# Designing a minibinder against a KH domain-containing protein

The target is a KH domain-containing protein from Campylobacterales, possibly a single domain of it: MVEKFLETFAKMIADHPQKIRVEREDIDDSFCTITLFADENDTGKLIGKNGKMISSIKSVISGCKAKENRSYRINIQAQ

The starting design is an 88-residue minibinder: MSLAEKLEKLAKKDPKARKYLAFFLLVFLRNSGDEDDDEGEEMKRALRFFVRRYPGEVRSALEEFREFFKDSGDDADEFAEYVLAKLQ

Modelled complex:
Amino acid sequence: MVEKFLETFAKMIADHPQKIRVEREDIDDSFCTITLFADENDTGKLIGKNGKMISSIKSVISGCKAKENRSYRINIQAQ
Amino acid sequence: MSLAEKLEKLAKKDPKARKYLAFFLLVFLRNSGDEDDDEGEEMKRALRFFVRRYPGEVRSALEEFREFFKDSGDDADEFAEYVLAKLQ
């Protein structure tokens, strides 16, 4: 499950893992939006320098972890 | 505890995670290119740990890495060959 992987990985990065929450919204059969909620002080870590961290996480979701033939949009929101 | 140390700890605890953690490391280091920063160096050390401790899972992750980037040009193959040489 993509959301479980994202939650686990984000909790390893975050200084406040208990504030990590993941919500999934299936837009249609081929497109899904996933929102990652994190402490406002953790969003920078989740994005990473030049976006390397979030880009790498997205690649894992697309290739290795989520073989569902779906496109995913991942949003990060501060809480 | 650094992210690299957390990745190593998870891999020790959960064998099912080893392949996708190795895949993450390959992708992250590919995305870093030739940049030389502390985060990249930390992830390089983590990848060396995975190569030494979990060569089978790294090999499996490399197969998926090459497939995932097969249409992205030659740098993915070149990087994969470098890592394979370290698995010998």

The site is mostly helical. Binder helix 1 lies against target F9, M12, I13 and M53. Helix 2 covers target F5, F9 and the stretch from K52 to K65, a binder loop reaches target K52, and helix 4 meets target S59, S62, G63 and K67.

Every structure and every effect on binding described here is a computational prediction, not a measurement. Each trial makes a mutation in the running best and is compared with it.

## Helix 1 and the target's F9

Trial 1, L7R, is predicted to impair binding severely. The leucine in helix 1 touches target F9 and M12, whereas arginine keeps only M12. Binder L21 also leaves F9, and L3 leaves M12. A charged side chain probably suits this nonpolar patch poorly, and new hydrogen bonds to the target backbone elsewhere do not compensate.

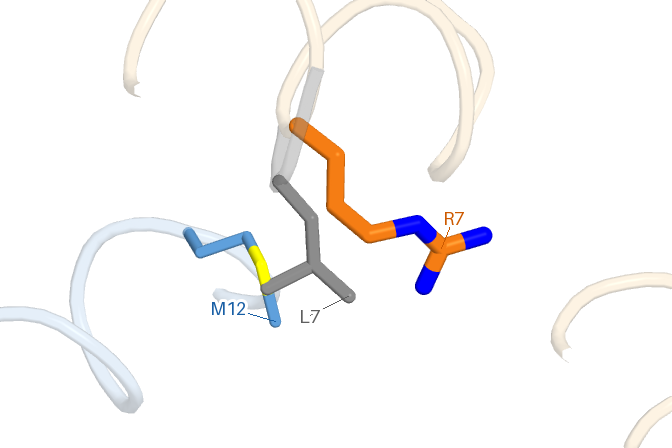
L7R beside target M12, with the old binder laid onto the new pose, the old side chain gray, the new one orange and the target blue. These views use one predicted model apiece and draw its polar contacts as dashes; only those that persist from model to model count as bonds in the text.

## The loop and helix 2 at the edges of the site

In trial 2, D37T, the modelled interaction gets weaker. The loop aspartate forms a salt bridge with target K52, while the shorter-reaching, neutral threonine has no lasting contact with the target. Losing the charge pair is a plausible cause in this design, although binder Y20 also shifts from target F5 to C64.

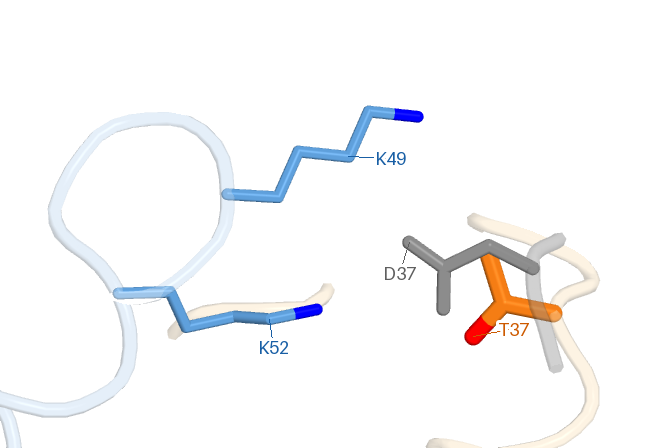
D37T with target K49 and K52.

Trial 3, K19E, is predicted to impair binding. This reverses a charge on helix 2, but neither side chain touches the target consistently, so the contacts do not explain the result.

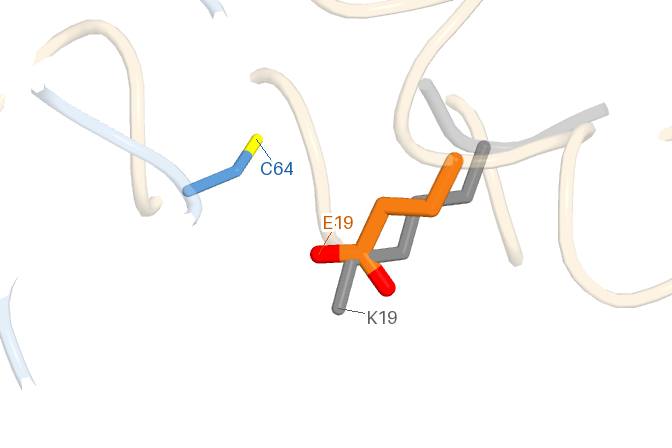
K19E with target C64.

With E35I in trial 4, the modelled interaction weakens. The loop glutamate pairs with target K52, and isoleucine finds no partner. Binder E39 forms a salt bridge with K52 instead, while L3 loses target M12. The substitute bridge apparently does not make up for these losses.

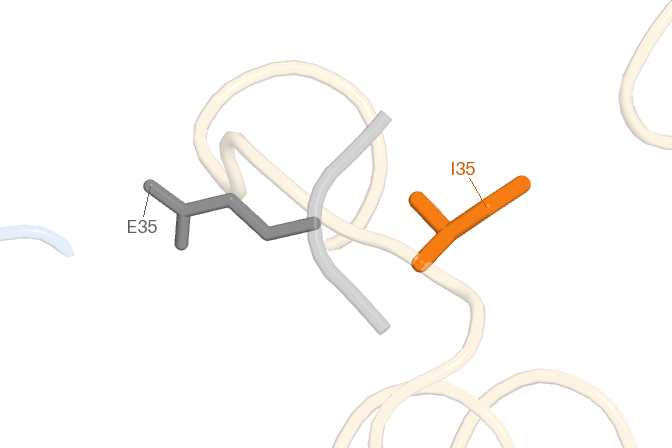
E35I, with the old binder laid onto the new pose and no target residue close enough to draw.

## Position 7 in helix 1

Trial 5, L7I, is predicted to improve binding. Isoleucine keeps target F9 and gives up M12, the reverse of what arginine does here. On helix 2, Y20 gains target V60 and C64, and L21 gains F5. The branched nonpolar side chain may let both helices settle more favorably, even though the salt bridge between binder D37 and target K52 disappears. L7I is carried forward in the running best.

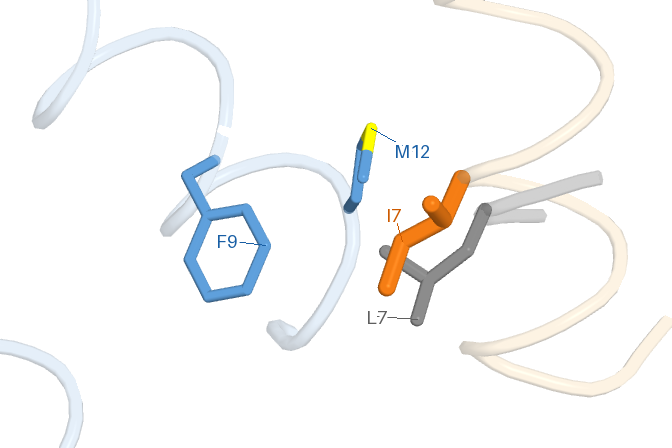
L7I with target F9 and M12.

## Helix 4 and the target's S59 to C64

In trial 6, E64S, the modelled interaction gets stronger. Binder E64, paired with target K67 at the start, now simply rests against target C64. Serine keeps that contact and adds a hydrogen bond to the C64 backbone, and binder K19 gains one there too. A small hydroxyl-bearing side chain seems to suit exposed backbone at the end of a target helix better than a long acidic one. The running best now carries L7I + E64S.

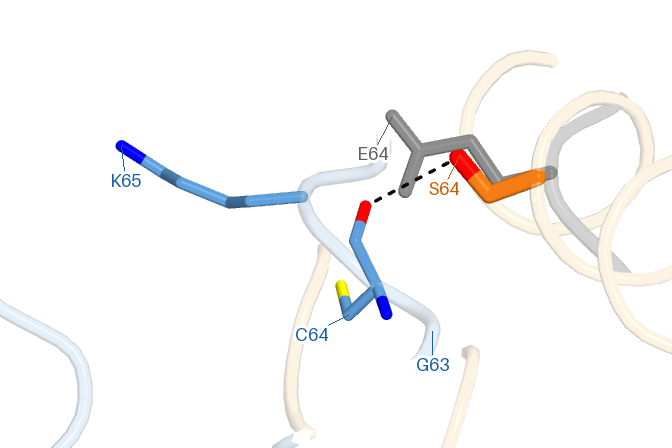
E64S with target G63, C64 and K65.

Trial 7, F68L, is predicted to impair binding. The phenylalanine on helix 4 lies across target S59, S62 and G63, but leucine reaches only S59. Binder K19 also loses its hold on target C64. Serine and glycine leave a shallow surface, which a broad ring probably covers better than a branched aliphatic group.

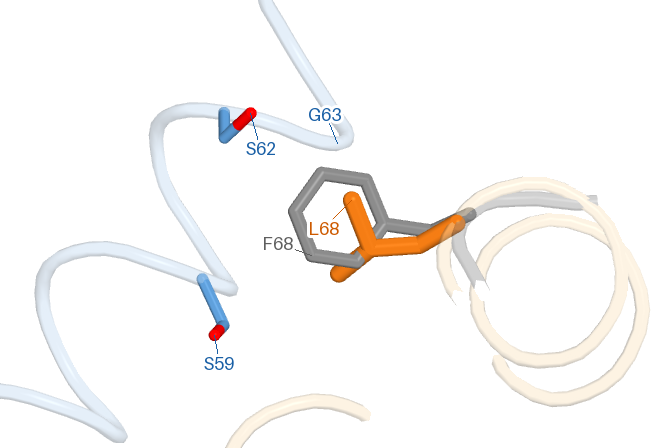
F68L with target S59, S62 and G63.

## Loop positions 54 and 33

Y54F, in trial 8, leaves the modelled interaction essentially unchanged. Neither ring at this loop position has a persistent target contact, so removing the hydroxyl takes nothing from the interface. The running best keeps Y54.

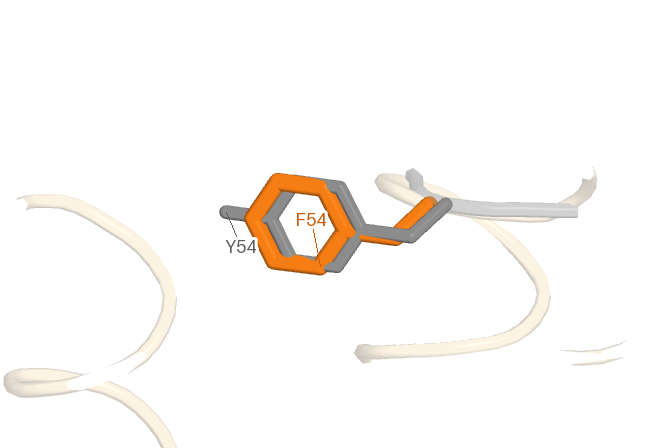
Y54F, with no target residue close enough to draw.

Trial 9, G33R, is predicted to make little difference to binding. Neither glycine nor arginine engages the target. Nearby, binder F28 and N31 lose contact with target K52 and S32 loses its hydrogen bond to it, while E35 comes to lie against it. The arrangement around this flexible lysine appears to have some freedom. G33R is not kept.

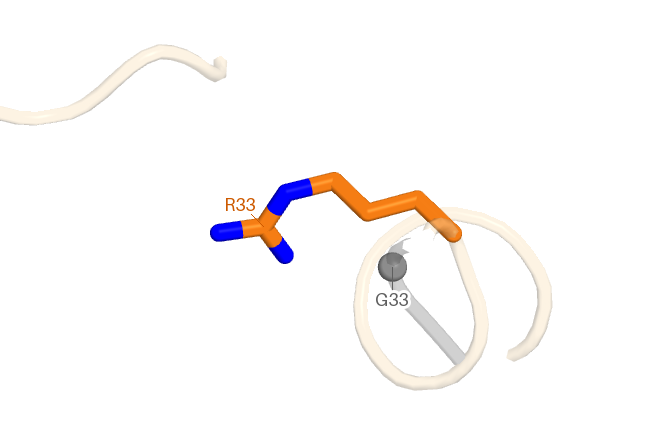
G33R, with no target residue close enough to draw.

## Helices 1 and 2 along the target's first helix

In trial 10, K6Y, the modelled interaction gets much weaker. The lysine in helix 1 both rests on target M12 and hydrogen-bonds to its backbone. Tyrosine retains the contact without the bond, and across the interface binder K19 loses target C64 and F23 loses G63. Lysine probably suits this spot because its flexible chain can cover the methionine while placing an amine near the backbone.

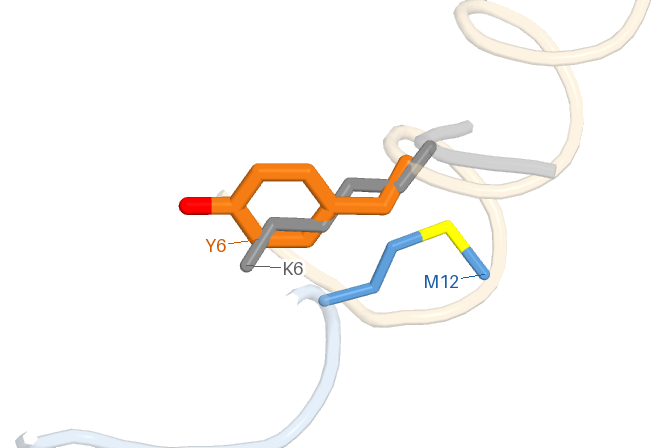
K6Y with target M12.

Trial 11, Y20G, is predicted to impair binding greatly. This tyrosine on helix 2 spans two parts of the target, V2 and F5 on one side and V60, C64 and K65 on the other. Glycine only grazes the second group, and binder L21 loses target F5 as well. Removing the ring likely leaves nonpolar surface uncovered, and glycine may also loosen the helix.

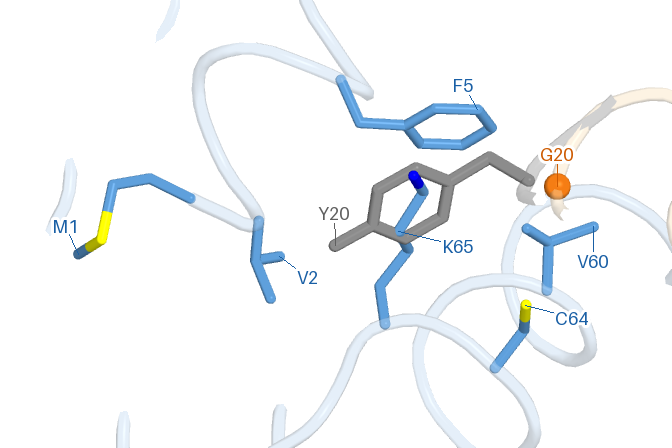
Y20G with target M1, V2, F5, V60, C64 and K65.

With L3Y in trial 12, the modelled interaction weakens sharply. Leucine sits among target M12, I13 and M53, and tyrosine keeps I13 and M53 but loses M12. Binder I7 moves from target F9 to M12, and Y20 loses V2. The larger ring may push helix 1 out of place, a cost that a new salt bridge from binder D37 to target K49 does not offset.

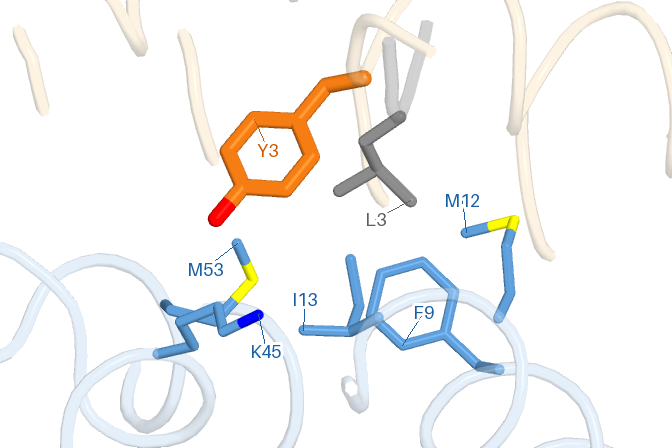
L3Y with target F9, M12, I13, K45 and M53.

## Helix 4 over the target's G63

Trial 13, F68D, is predicted to impair binding heavily. Where the ring covers target S59, S62 and G63, aspartate only brushes G63. Binder K19 loses target C64 and ends up near the like charge of target K67, although D37 regains its salt bridge with K52. The predicted loss exceeds that with leucine, plausibly because aspartate covers even less and brings a charge to an uncharged patch.

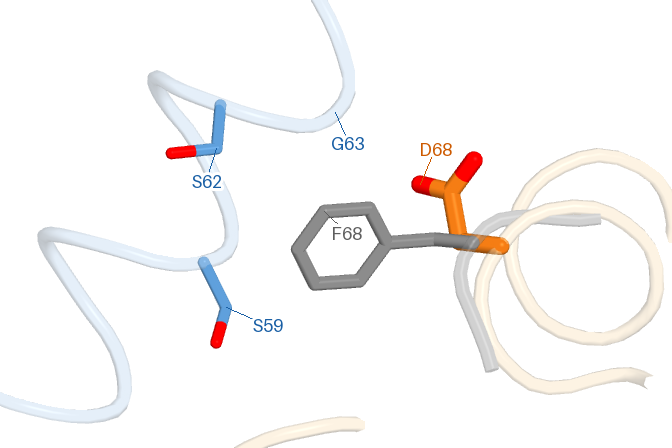
F68D with target S59, S62 and G63.

## The nonpolar faces of helices 1 and 2

In trial 14, L10R, the modelled interaction gets weaker. The leucine in helix 1 lies against target T8 and M12, which arginine scarcely reaches. Binder I7 also loses target F9, and K19 loses C64. As at position 7, a compact nonpolar side chain seems a better match for this target helix than a long charged one.

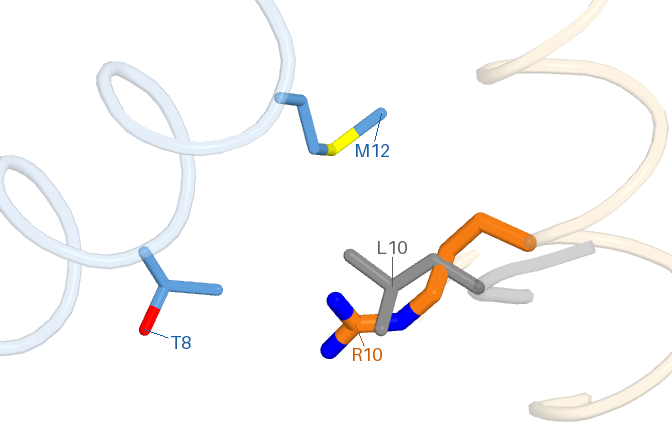
L10R with target T8 and M12.

Trial 15, F24Y, is predicted to impair binding severely. Both rings, in the middle of helix 2, touch target F9, M53, S56 and V60. The changes lie elsewhere, as binder F28 loses target M53 and S56, and L3 loses M12. The added hydroxyl may crowd this largely nonpolar pocket or be buried without a partner. Keeping the same neighbors does not guarantee the same fit.

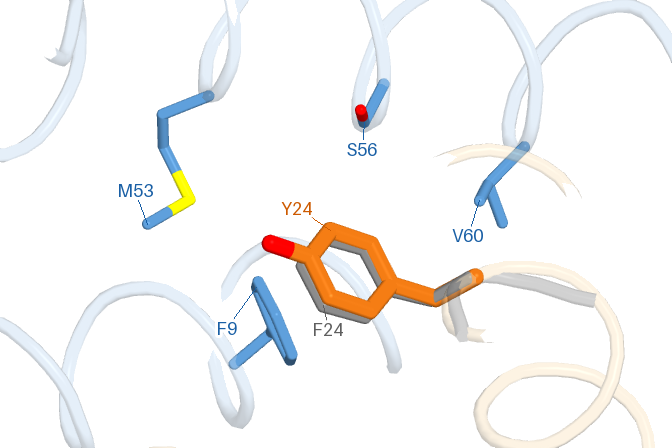
F24Y with target F9, M53, S56 and V60.

## Around the target's K52

For E35F, in trial 16, the modelled interaction is weaker. The salt bridge to target K52 disappears, and phenylalanine makes no stable contact in its place. Binder L3 also comes away from target M12, I13 and M53. Together with E35I, this suggests that the position contributes through its negative charge, which nonpolar bulk cannot replace.

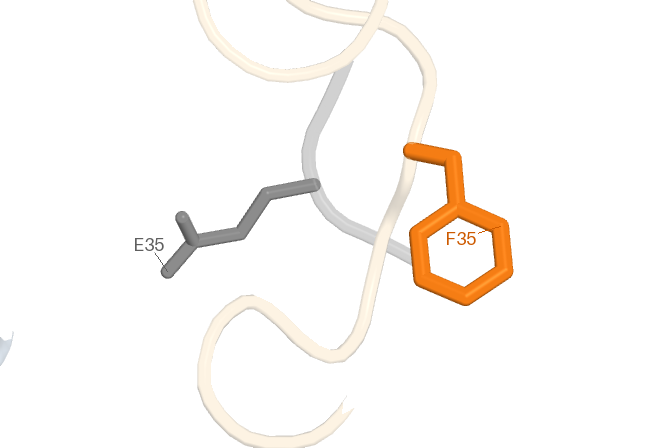
E35F, with the old binder laid onto the new pose and no target residue close enough to draw.

Trial 17, D37N, has no appreciable effect on predicted binding. In the running best, D37 is only marginally in contact with target K52, and asparagine does not engage the target. D37T, by contrast, removes an intact salt bridge from the starting design. The charge may matter only when it is paired, though both the replacement and the background differ between these trials. D37N is not kept.

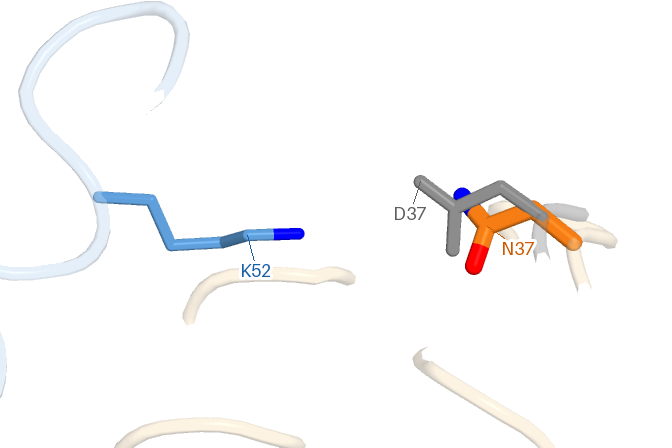
D37N with target K52.

In trial 18, F28Q, the modelled interaction gets weaker. The ring on helix 2 lies against target K52, M53 and S56, while glutamine offers only a hydrogen bond to S56. Binder L3 also loses target M12, I13 and M53. The polar bond seems a poor exchange for covering the methionine and the hydrocarbon part of the lysine.

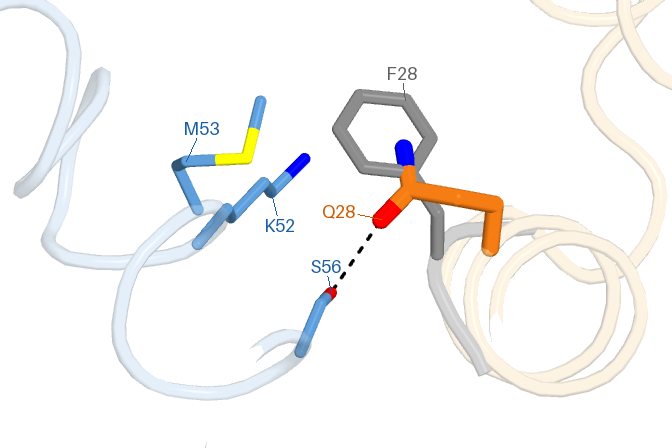
F28Q with target K52, M53 and S56.

## Position 68 in helix 4

Trial 19, F68Y, leaves predicted binding about the same. Tyrosine covers target S59, S62 and G63 just as phenylalanine does. With the leucine and aspartate results, this points to the flat ring as the useful feature. The hydroxyl can presumably reach solvent here more easily than at position 24. The running best keeps F68.

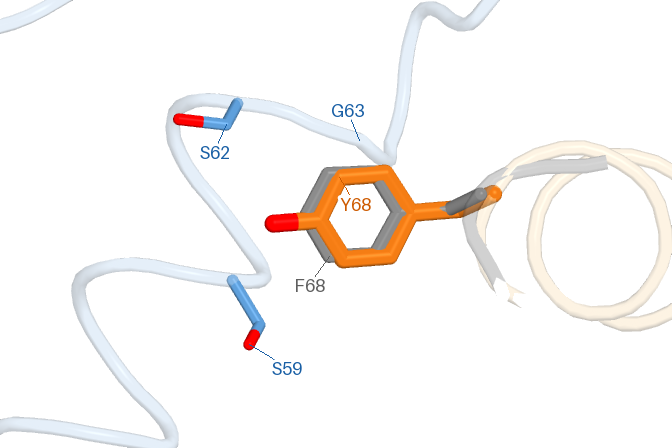
F68Y with target S59, S62 and G63.

## The whole interface

The overall best design carries L7I + E64S. Its modelled interaction is much stronger than that of the starting design, and its interface is predicted with confidence.

Its sequence is: MSLAEKIEKLAKKDPKARKYLAFFLLVFLRNSGDEDDDEGEEMKRALRFFVRRYPGEVRSALESFREFFKDSGDDADEFAEYVLAKLQ

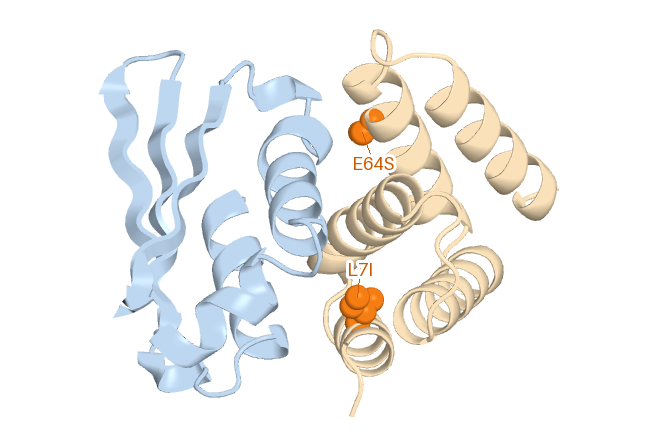
The final complex, with the target pale blue, the binder pale orange and the side chains that differ from the start as orange spheres.

The predictions favor closely fitted nonpolar side chains over the target's F9, M12, I13 and M53. On binder helix 1, that means leucine at 3, isoleucine at 7 and leucine at 10. On helix 2, they favor Y20 spanning target F5 and V60, phenylalanine at 24 in the central pocket, and F28 over target K52 and M53. On helix 4, position 68 calls for an aromatic ring, either phenylalanine or tyrosine, across target S59, S62 and G63.

Around this core, the predictions favor specific polar partners: binder K6 for the backbone of target M12, S64 and K19 for the backbone of target C64, and E35 for the charge of target K52. Loop positions 33, 37 and 54 of the improved binder tolerate the replacements tried there.

The changes to avoid, on these predictions, are arginine at binder positions 7 and 10, tyrosine at 3, 6 and 24, loss of the ring at 20, 28 or 68, glutamate at 19, and a nonpolar side chain at 35.